Interviewer: The target is a DUF4352 domain-containing protein from Parvularculaceae.

Target sequence: MKKLLATALFAAAAAALTGCASSKKARAAREANPAPCPNILILNEASRFIEFDGEESADNIAYSGEMVDVTSTCRYYADEPIEAGITMDLAFGRGPKGEEDEKLFTYFVAVTRKDSEVIAKKEFQIPVKFSEDEPIQVEQVDIDKVEIPRAGENISGLNFEIIVGFSVTPKQAIFNRSGKSLKFPDLK

Starting minibinder: MPKSFFELLDEKREEIIEAAEKRHEEIEKENANKPNYITAPKNGPYKRDDKITKQILDGDFEE

Folding the sequences together gives this model.
């Protein structure tokens, strides 16, 4: 009981301080260090998927996904990690072989040190519910806070990239890399 | 015959792109006067070096 009360008082005091606008705005301006954000990009091999049940044909599609668009903002504050927010626009489809009305799909957000290495990766799951009348479902995902650690306030987002995509299988990645997923089905 | 699965996807994709462009413009306007908020440049889809691609796709999925 007493610990919860003291914790609440701390939280309330901190919240009240962050609510005082005029002196906070002046301090925020002094401590802001705006710099370019990391580029955000959709990894080509992971930009879409088609799950087949059987041979690779339109009649055998179970599910599909496409990462259509991605938007990011970032925030700099003193020497703290770069804070990035990400919005993703996704389209999922249920084909003729898809038996489940609700399906769980997995996507990732990765951070790279430019041209060098992956320094972090997280996977996320999104449940999608299909209906007979709506085989294509559009979803928007917001990730409010991706923290990108940096050595100091002079290290900008130019040193990093944010890479997103679906958690595809090797076969799906090859299907995408070959350009086959863009041309499927072969003729319109 | 019925409209194909991919014709339906194409229609939704165009709707998504248009909505996303408007949202991006709104975010840029909201962030324009904030001292510590910036909108990231967007590029893609990207091909990456096979090493980085493999690290993203293979290393974290455990094959």
């Amino acid at each position: 009981m007493k610990k919860l009360l003291a914790t609440a008082l701390f939280a309330a005091a901190a919240a009240a301080l962050t609510g005082c606008a005029s002196s906070k705005k002046a301090r925020a301006a002094r401590e802001a260090n705006p710099a370019p954000c990391p580029n955000i990009l959709i990894l080509n091999e992971a930009s879409r998927f088609i799950e087949f049940d059987g041979e690779e044909s339109a009649d055998n599609i179970a599910y599909s996904g496409e990462m259509v668009d991605v938007t990011s903002t970032c925030r700099y504050y003193a020497d703290e990690p770069i804070e990035a927010g990400i919005t993703m626009d996704l389209a999922f489809g249920r084909g003729p072989k898809g038996e489940e009305d609700e399906k769980l799909f997995t996507y990732f957000v990765a951070v790279t040190r430019k041209d060098s290495e992956v320094i972090a990766k997280k996977e996320f799951q999104i449940p999608v519910k299909f209906s007979e009348d709506e085989p294509i479902q559009v979803e928007q995902v917001d990730i409010d806070k991706v923290e990108i650690p940096r050595a100091g306030e002079n290290i900008s987002g130019l040193n990093f990239e944010i890479i997103v995509g679906f958690s595809v299988t090797p076969k799906q990645a090859i299907f995408n890399r070959s350009g086959k997923s863009l041309k499927f089905p072969d003729l319109k | 015959m019925p409209k194909s699965f991919f014709e339906l996807l194409d229609e939704k994709r165009e709707e998504i792109i248009e909505a996303a462009e408007k949202r991006h413009e709104e975010i840029e306007k909201e962030n324009a006067n904030k001292p510590n908020y910036i909108t990231a440049p967007k590029n893609g889809p990207y091909k990456r070096d096979d090493k980085i691609t493999k690290q993203i796709l293979d290393g974290d999925f455990e094959e």

Designer: All structures and binding effects here are model predictions, not experimental findings.

Interviewer: The first mutant is F5V+N36S+R48K+F61L. The binder's Phe5 rests on the target's Gly93, Arg94 and Ile136, Asn36 bonds to Tyr76's backbone, Arg48 pairs with Glu161, and Phe61 is free. Does it help or hurt?

Designer: It is predicted to hurt. Leu61 finds the target's Ala173 and Arg177, but Val5 covers less surface, Ser36 loses the backbone bond and Lys48 loses the salt bridge. Any of those losses could be responsible.

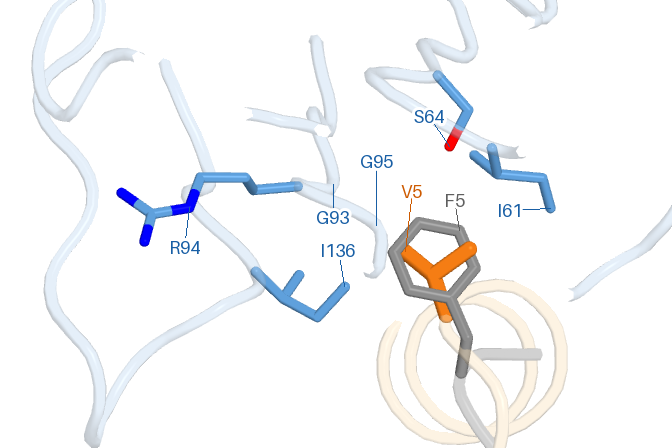
F5V, with the old side chain gray, the new one orange, and target residues including Ile61, Gly93 and Ile136 blue. In every panel, a dashed line is a polar contact in that particular model; a bond that most other predictions lack is treated as absent in the text.

Interviewer: Is F61W alone, at that unengaged loop position, better, worse or the same as the running best?

Designer: About the same, computationally. Trp61 reaches the target's Pro170, Ala173, Ile174 and Arg177, yet those contacts bring no clear gain, so the starting design stays.

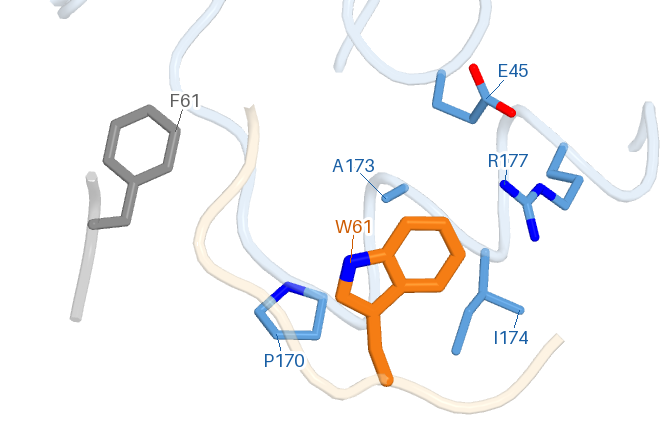
F61W near target Pro170, Ala173, Ile174 and Arg177, with the old binder laid onto the new pose.

Interviewer: How does P35K+Y46L+D60P+F61V affect the bound state? Among these loop residues, Tyr46 touches the target's Leu41 and bonds to the backbone of Ile42 and Asn44. The others contribute little contact.

Designer: It is predicted to be roughly unaltered. Leu46 lets go, while Val61 meets the target's Lys121 to Glu123 and the binder's Glu62 bonds to that stretch's backbone. Gains and losses may cancel, and nothing carries forward.

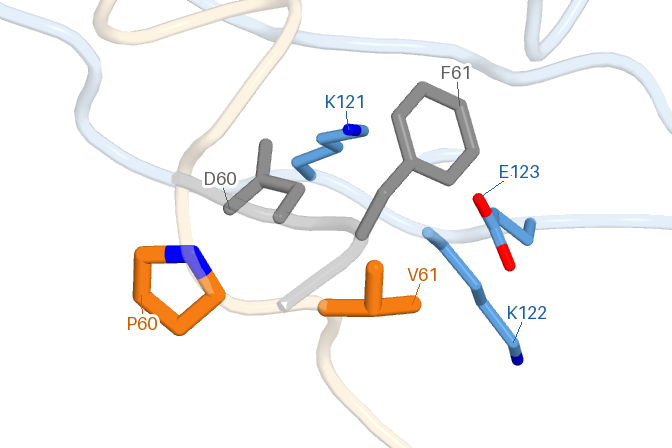
F61V+D60P beside target Lys121, Lys122 and Glu123, with the old binder laid onto the new pose.

Interviewer: What would you expect from L9F? Leu9, in the binder's first helix, touches only the target's Ile136.

Designer: Stronger binding is predicted. Phe9 keeps the target's Ile136 and adds Gly65, Glu66, Ala91 and Phe92. The ring seems to fill a shallow patch over small residues that leucine leaves uncovered. This becomes the running best.

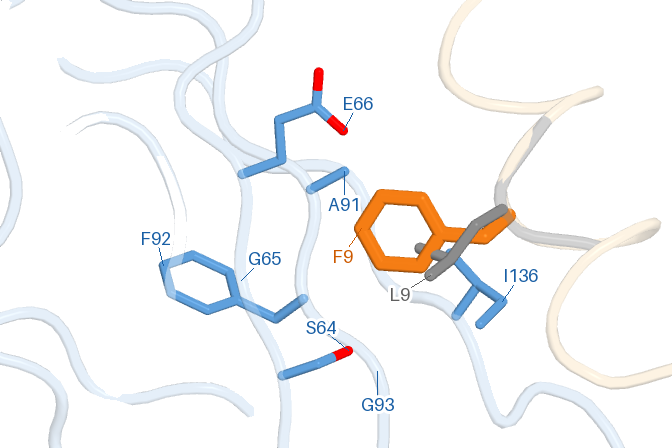
L9F among target Gly65, Glu66, Ala91, Phe92 and Ile136.

Interviewer: The binder's loop residue Pro45 lies against the target's Asn44. Does P45A help or hurt?

Designer: Neither, in the prediction. Ala45 merely grazes the target's Ile42 and Asn44, suggesting that the proline ring is dispensable. The running best stands.

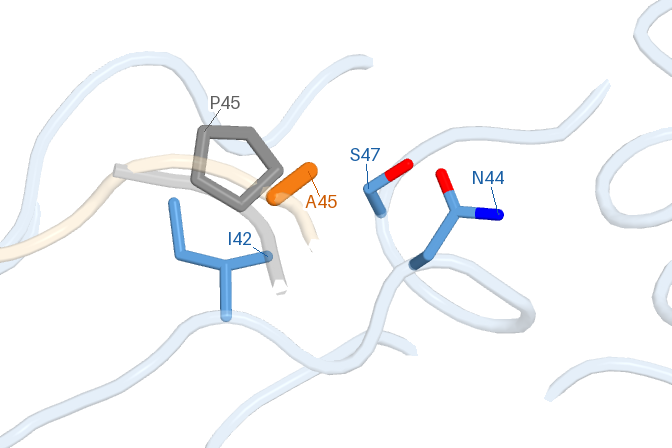
P45A near target Ile42, Asn44 and Ser47.

Interviewer: How does L8A+R13Y+I56V+E63R compare with the running best? The binder's Arg13 pairs with the target's Glu66, and Ile56, in the second helix, nestles among Leu43, Phe108, Ala110, Val118 and Ile163. Leu8 and Glu63 are marginal.

Designer: It is predicted to be far worse, with no reliable placement on the target. Removing a salt bridge and shrinking a hydrophobic anchor are both plausible causes, but cannot be separated.

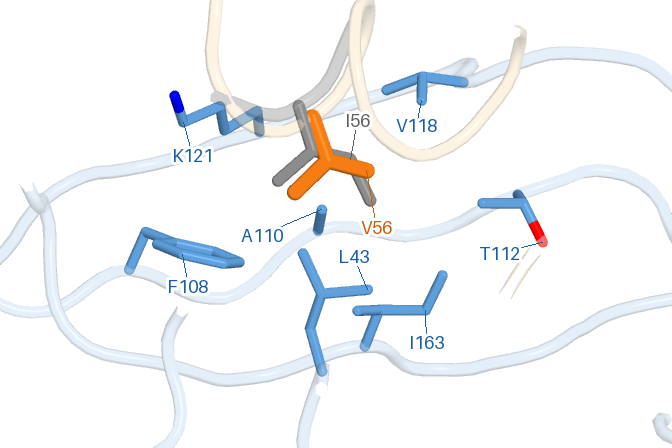
I56V with target Leu43, Phe108, Ala110, Val118 and Ile163.

Interviewer: What does L8P+F9Y+K12E+E63M do to the bound state? The binder's Phe9 covers the patch around the target's Ala91, Lys12 lies along Ile136 and Val138, and Leu8 and Glu63 remain peripheral.

Designer: It is greatly destabilised in the model, which finds no trustworthy arrangement. Proline may disrupt the first helix, though the added hydroxyl or reversed charge could also matter.

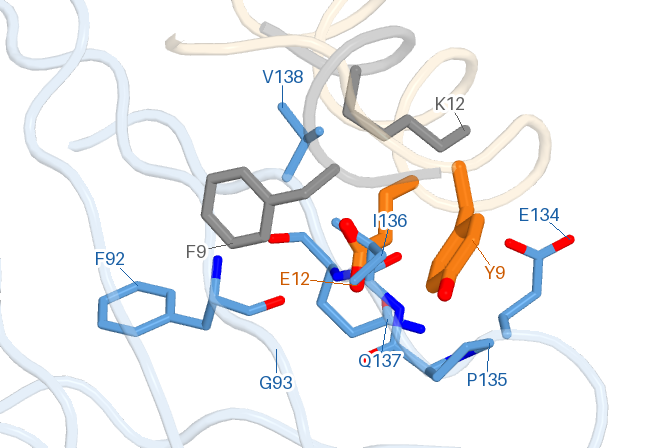
F9Y+K12E near target Phe92, Gly93, Ile136 and Val138, with the mutant laid onto the earlier design's pose.

Interviewer: What would you expect from F5W+F6L+N36V+F61Y? The binder's Phe5 covers the target's Gly93 to Gly95, Phe6 touches Phe184 and Pro185, Asn36 bonds to Tyr76, and Phe61 now meets Val118 and Lys121.

Designer: Much weaker binding is expected. The binder's position becomes uncertain, leaving no dependable contacts to explain why. Tryptophan may be too bulky at position 5, but that is a guess.

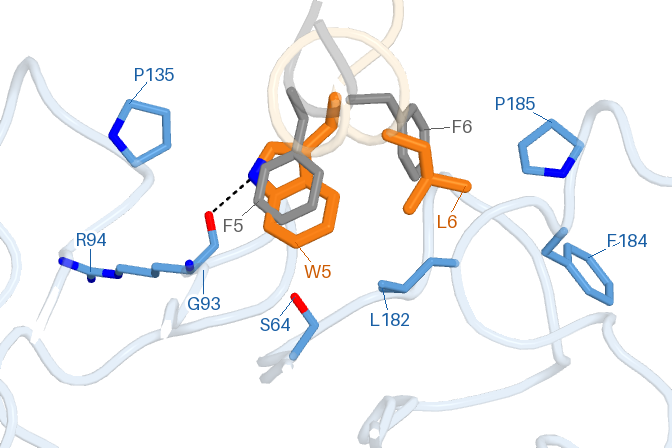
F5W+F6L with target Ser64, Gly93, Arg94, Phe184 and Pro185.

Interviewer: Does F6Y+R23E+I27V, all in the first helix, help or hurt? Phe6 sits by the target's Phe184, Arg23 bridges to Asp69 and Asp89, and Ile27 skims Thr71 and Thr73.

Designer: It is predicted to hurt badly. Tyr6 keeps most of the old contacts and Val27 stays marginal, but Glu23 loses the salt bridges, and the binder's His24 stops bonding to the target's Asp69. Putting a negative charge near those aspartates is the likeliest cause.

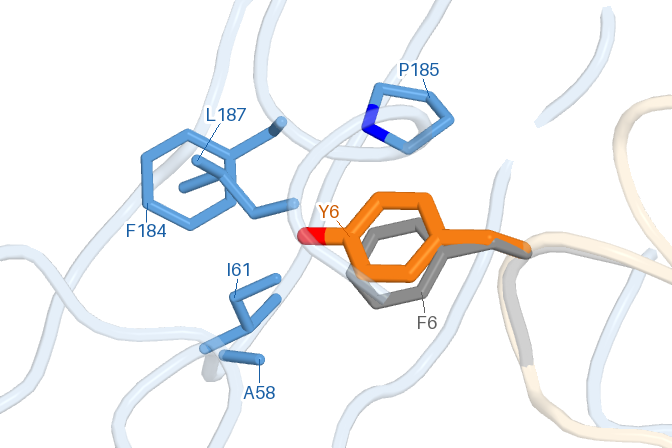
F6Y near target Ala58, Ile61, Phe184 and Pro185.

Interviewer: Is F5S+I56W+F61Q better, worse or the same? It replaces the binder's Phe5 over the target's Gly93, Ile56 in the Leu43 and Phe108 pocket, and Phe61 beside Val118.

Designer: Far worse, by prediction, with no convincing bound arrangement. Serine gives up an aromatic surface and tryptophan may overfill the pocket, so both ends of the interface could suffer.

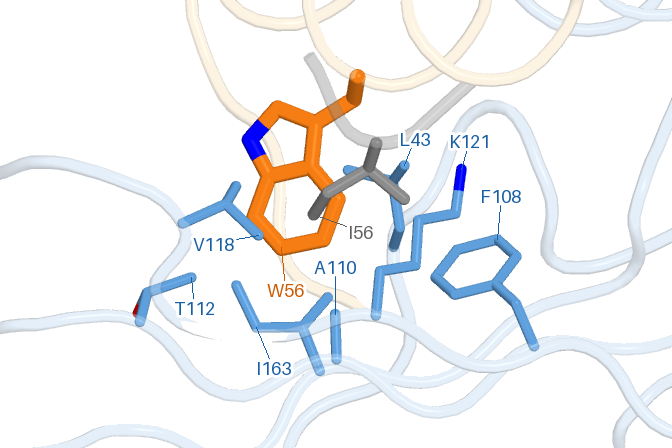
I56W with target Leu43, Phe108, Ala110, Val118 and Ile163.

Interviewer: How would you characterise the bound state with N31L+Y37W+I52Q? The binder's Asn31 brushes the target's Thr73, Tyr37 on its strand leans on Arg75, and Ile52 in the second helix touches Glu117.

Designer: Essentially unaltered in the model. Leu31 settles against the target's Thr73, Trp37 spreads to Glu83, and Gln52 bonds to Ser116's backbone. The binder's Tyr46 loses its backbone bonds, perhaps offsetting this. The running best is still L9F.

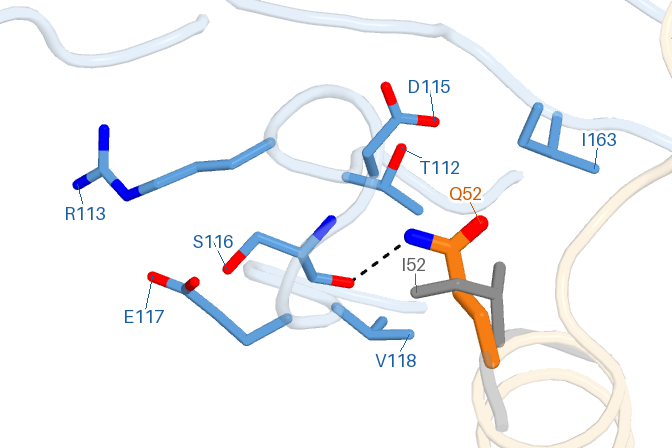
I52Q near target Thr112, Ser116 and Glu117.

Interviewer: What would you expect from F6E+T39H+A40Q+P45Y? The binder's Phe6 touches the target's Ile61, Phe184 and Pro185. On the strand, Thr39 makes only glancing contact and Ala40 bonds to Ser72's backbone. Pro45 meets Asn44.

Designer: The model predicts stronger binding, and all these edits carry forward. Tyr45 lies across the target's Ile42, Asn44 and Ser47, while the binder's Phe5 and Phe9 gain Phe184. That may outweigh Glu6 retaining only Phe184, and His39 and Gln40 making scant contact. No edit can be credited alone, but position 6 apparently needs no ring.

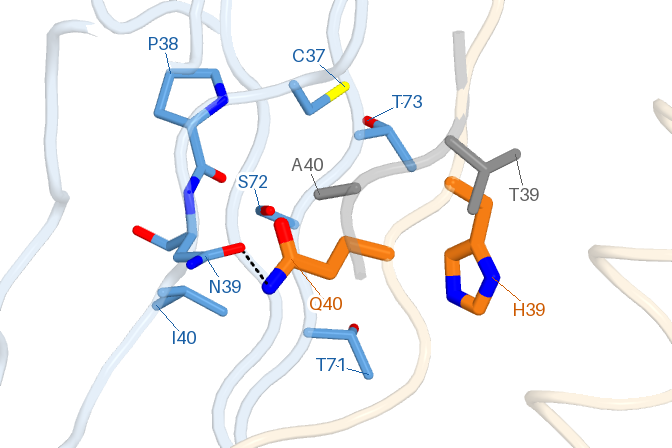
A40Q+T39H near target Cys37, Ile40, Thr71 and Ser72.

Interviewer: Does P35R+D49R+F61M+E62M help or hurt? The binder's Phe61 now runs along the target's Val118 to Lys121. Asp49 grazes Asp115, Glu62 grazes Val118, and Pro35 is free.

Designer: It hurts greatly in the prediction, and the binder shifts. Met61 keeps only the target's Val118, Arg49 hardly engages, and Arg35 and Met62 hold nothing. Lost ring contact may contribute, but earlier mutants tolerate changes at position 61, so the contacts don't fully explain this.

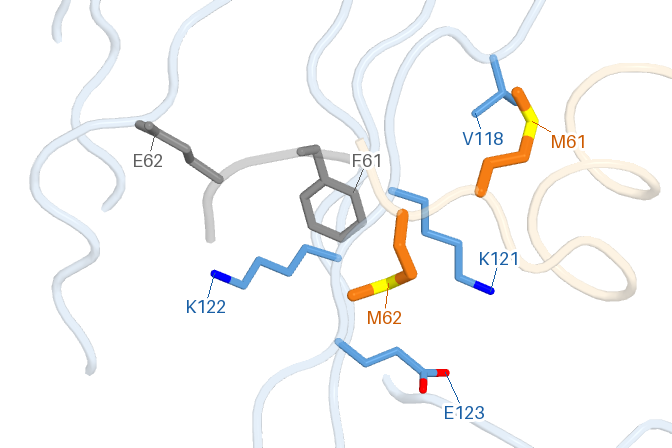
F61M+E62M near target Val118 and Lys121, with the old binder laid onto the new pose.

Interviewer: How does F5Y+N31F+E62K compare with the running best? The binder's Phe5 lies among the target's Ile61, Gly93, Ile136 and Phe184. Asn31, in the first helix, is now free, and Glu62 still grazes Val118.

Designer: It is predicted to be better, and becomes the running best. Tyr5 keeps the ring contacts and adds hydrogen bonds to the target's Ser64 and the backbone of Gly93. Phe31 rests on Thr73, and Lys62 stays marginal. A hydroxyl plausibly suits this patch's polar rim, though Phe31 may share the credit.

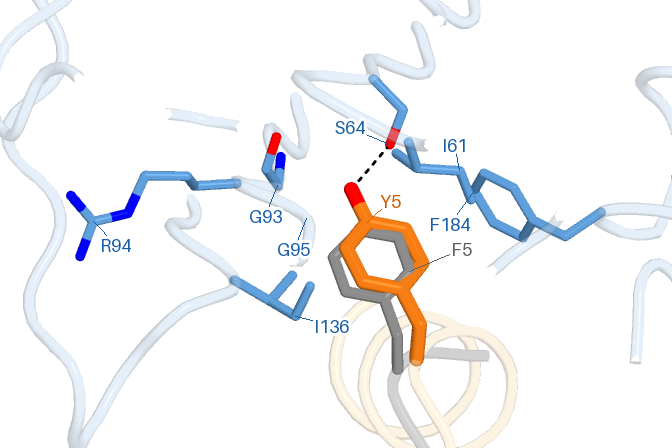
F5Y among target Ile61, Ser64, Gly93, Ile136 and Phe184.

Interviewer: How does I16Y+K42W+Y45N+K47L affect the bound state? Ile16, in the binder's first helix, sits among the target's Val68, Asp89, Ala91 and Val138. In the loop, Lys42 skims Val70, Tyr45 spans Ile42 to Ser47, and Lys47 touches Asn44.

Designer: It is predicted to be destabilised. Trp42 gains the target's Ile42, Asp69 and Val70, and Leu47 keeps Asn44. However, Tyr16 retains only Val138, and Asn45 only Asn44, albeit with a hydrogen bond. Tyrosine may be too large for position 16, and the loop's lost ring may add to the cost.

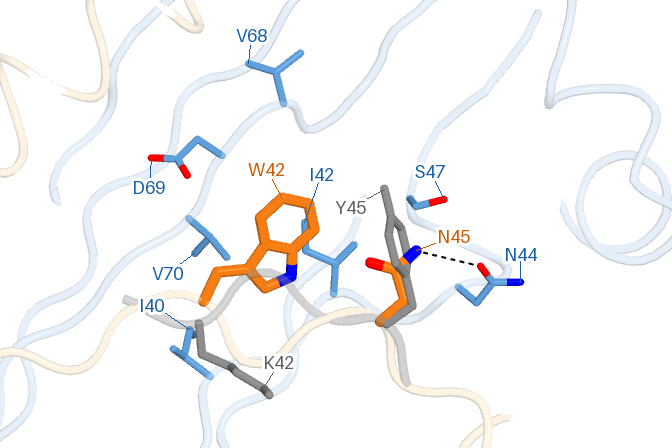
K42W+Y45N near target Ile42, Asn44, Asp69 and Val70.

Interviewer: Which design is best overall?

Designer: The one carrying F5Y+F6E+L9F+N31F+T39H+A40Q+P45Y+E62K. It has a confidently modelled interface and is predicted to bind far better than the start.

Final sequence: MPKSYEELFDEKREEIIEAAEKRHEEIEKEFANKPNYIHQPKNGYYKRDDKITKQILDGDFKE

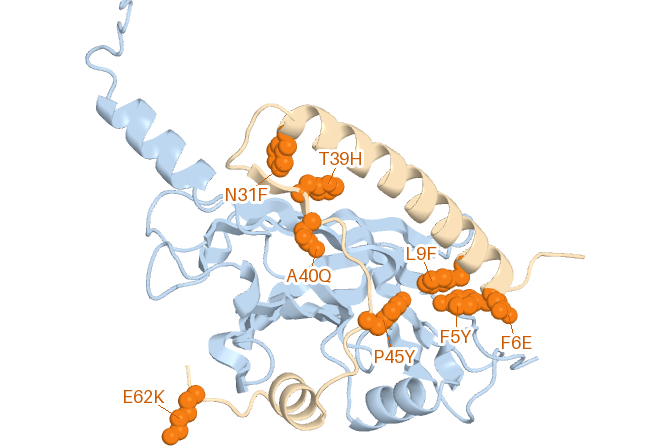
The final complex, with the target pale blue, the binder pale orange and side chains that differ from the start as orange spheres.

Interviewer: What does this target want from a binder?

Designer: The predictions favor aromatic rings at binder positions 5 and 9, over the target's surface around Gly93, Ala91 and Ile136. Phe9 is the only gain shown in isolation, while Tyr5 offers extra hydrogen bonds. Further along that helix, they favor a compact hydrophobic residue at 16, and arginines at 13 and 23 facing the target's Glu66 and Asp89.

They also favor backbone pairing of binder positions 36 to 40 with the target's Ser72 to Tyr76, and of Tyr46 with its Ile42 and Asn44. The binder's Tyr45 adds surface there, its Arg48 pairs with the target's Asp115 and Glu161, and its Ile56 fills the hydrophobic pocket around the target's Leu43 and Phe108.

The changes to avoid, all inferred from combined edits, are proline within the first helix, an acid at 23, a small residue or tryptophan at 5, a bulky ring at 16, and resizing Ile56. Extra contacts at a peripheral position such as 61 do not guarantee a predicted gain.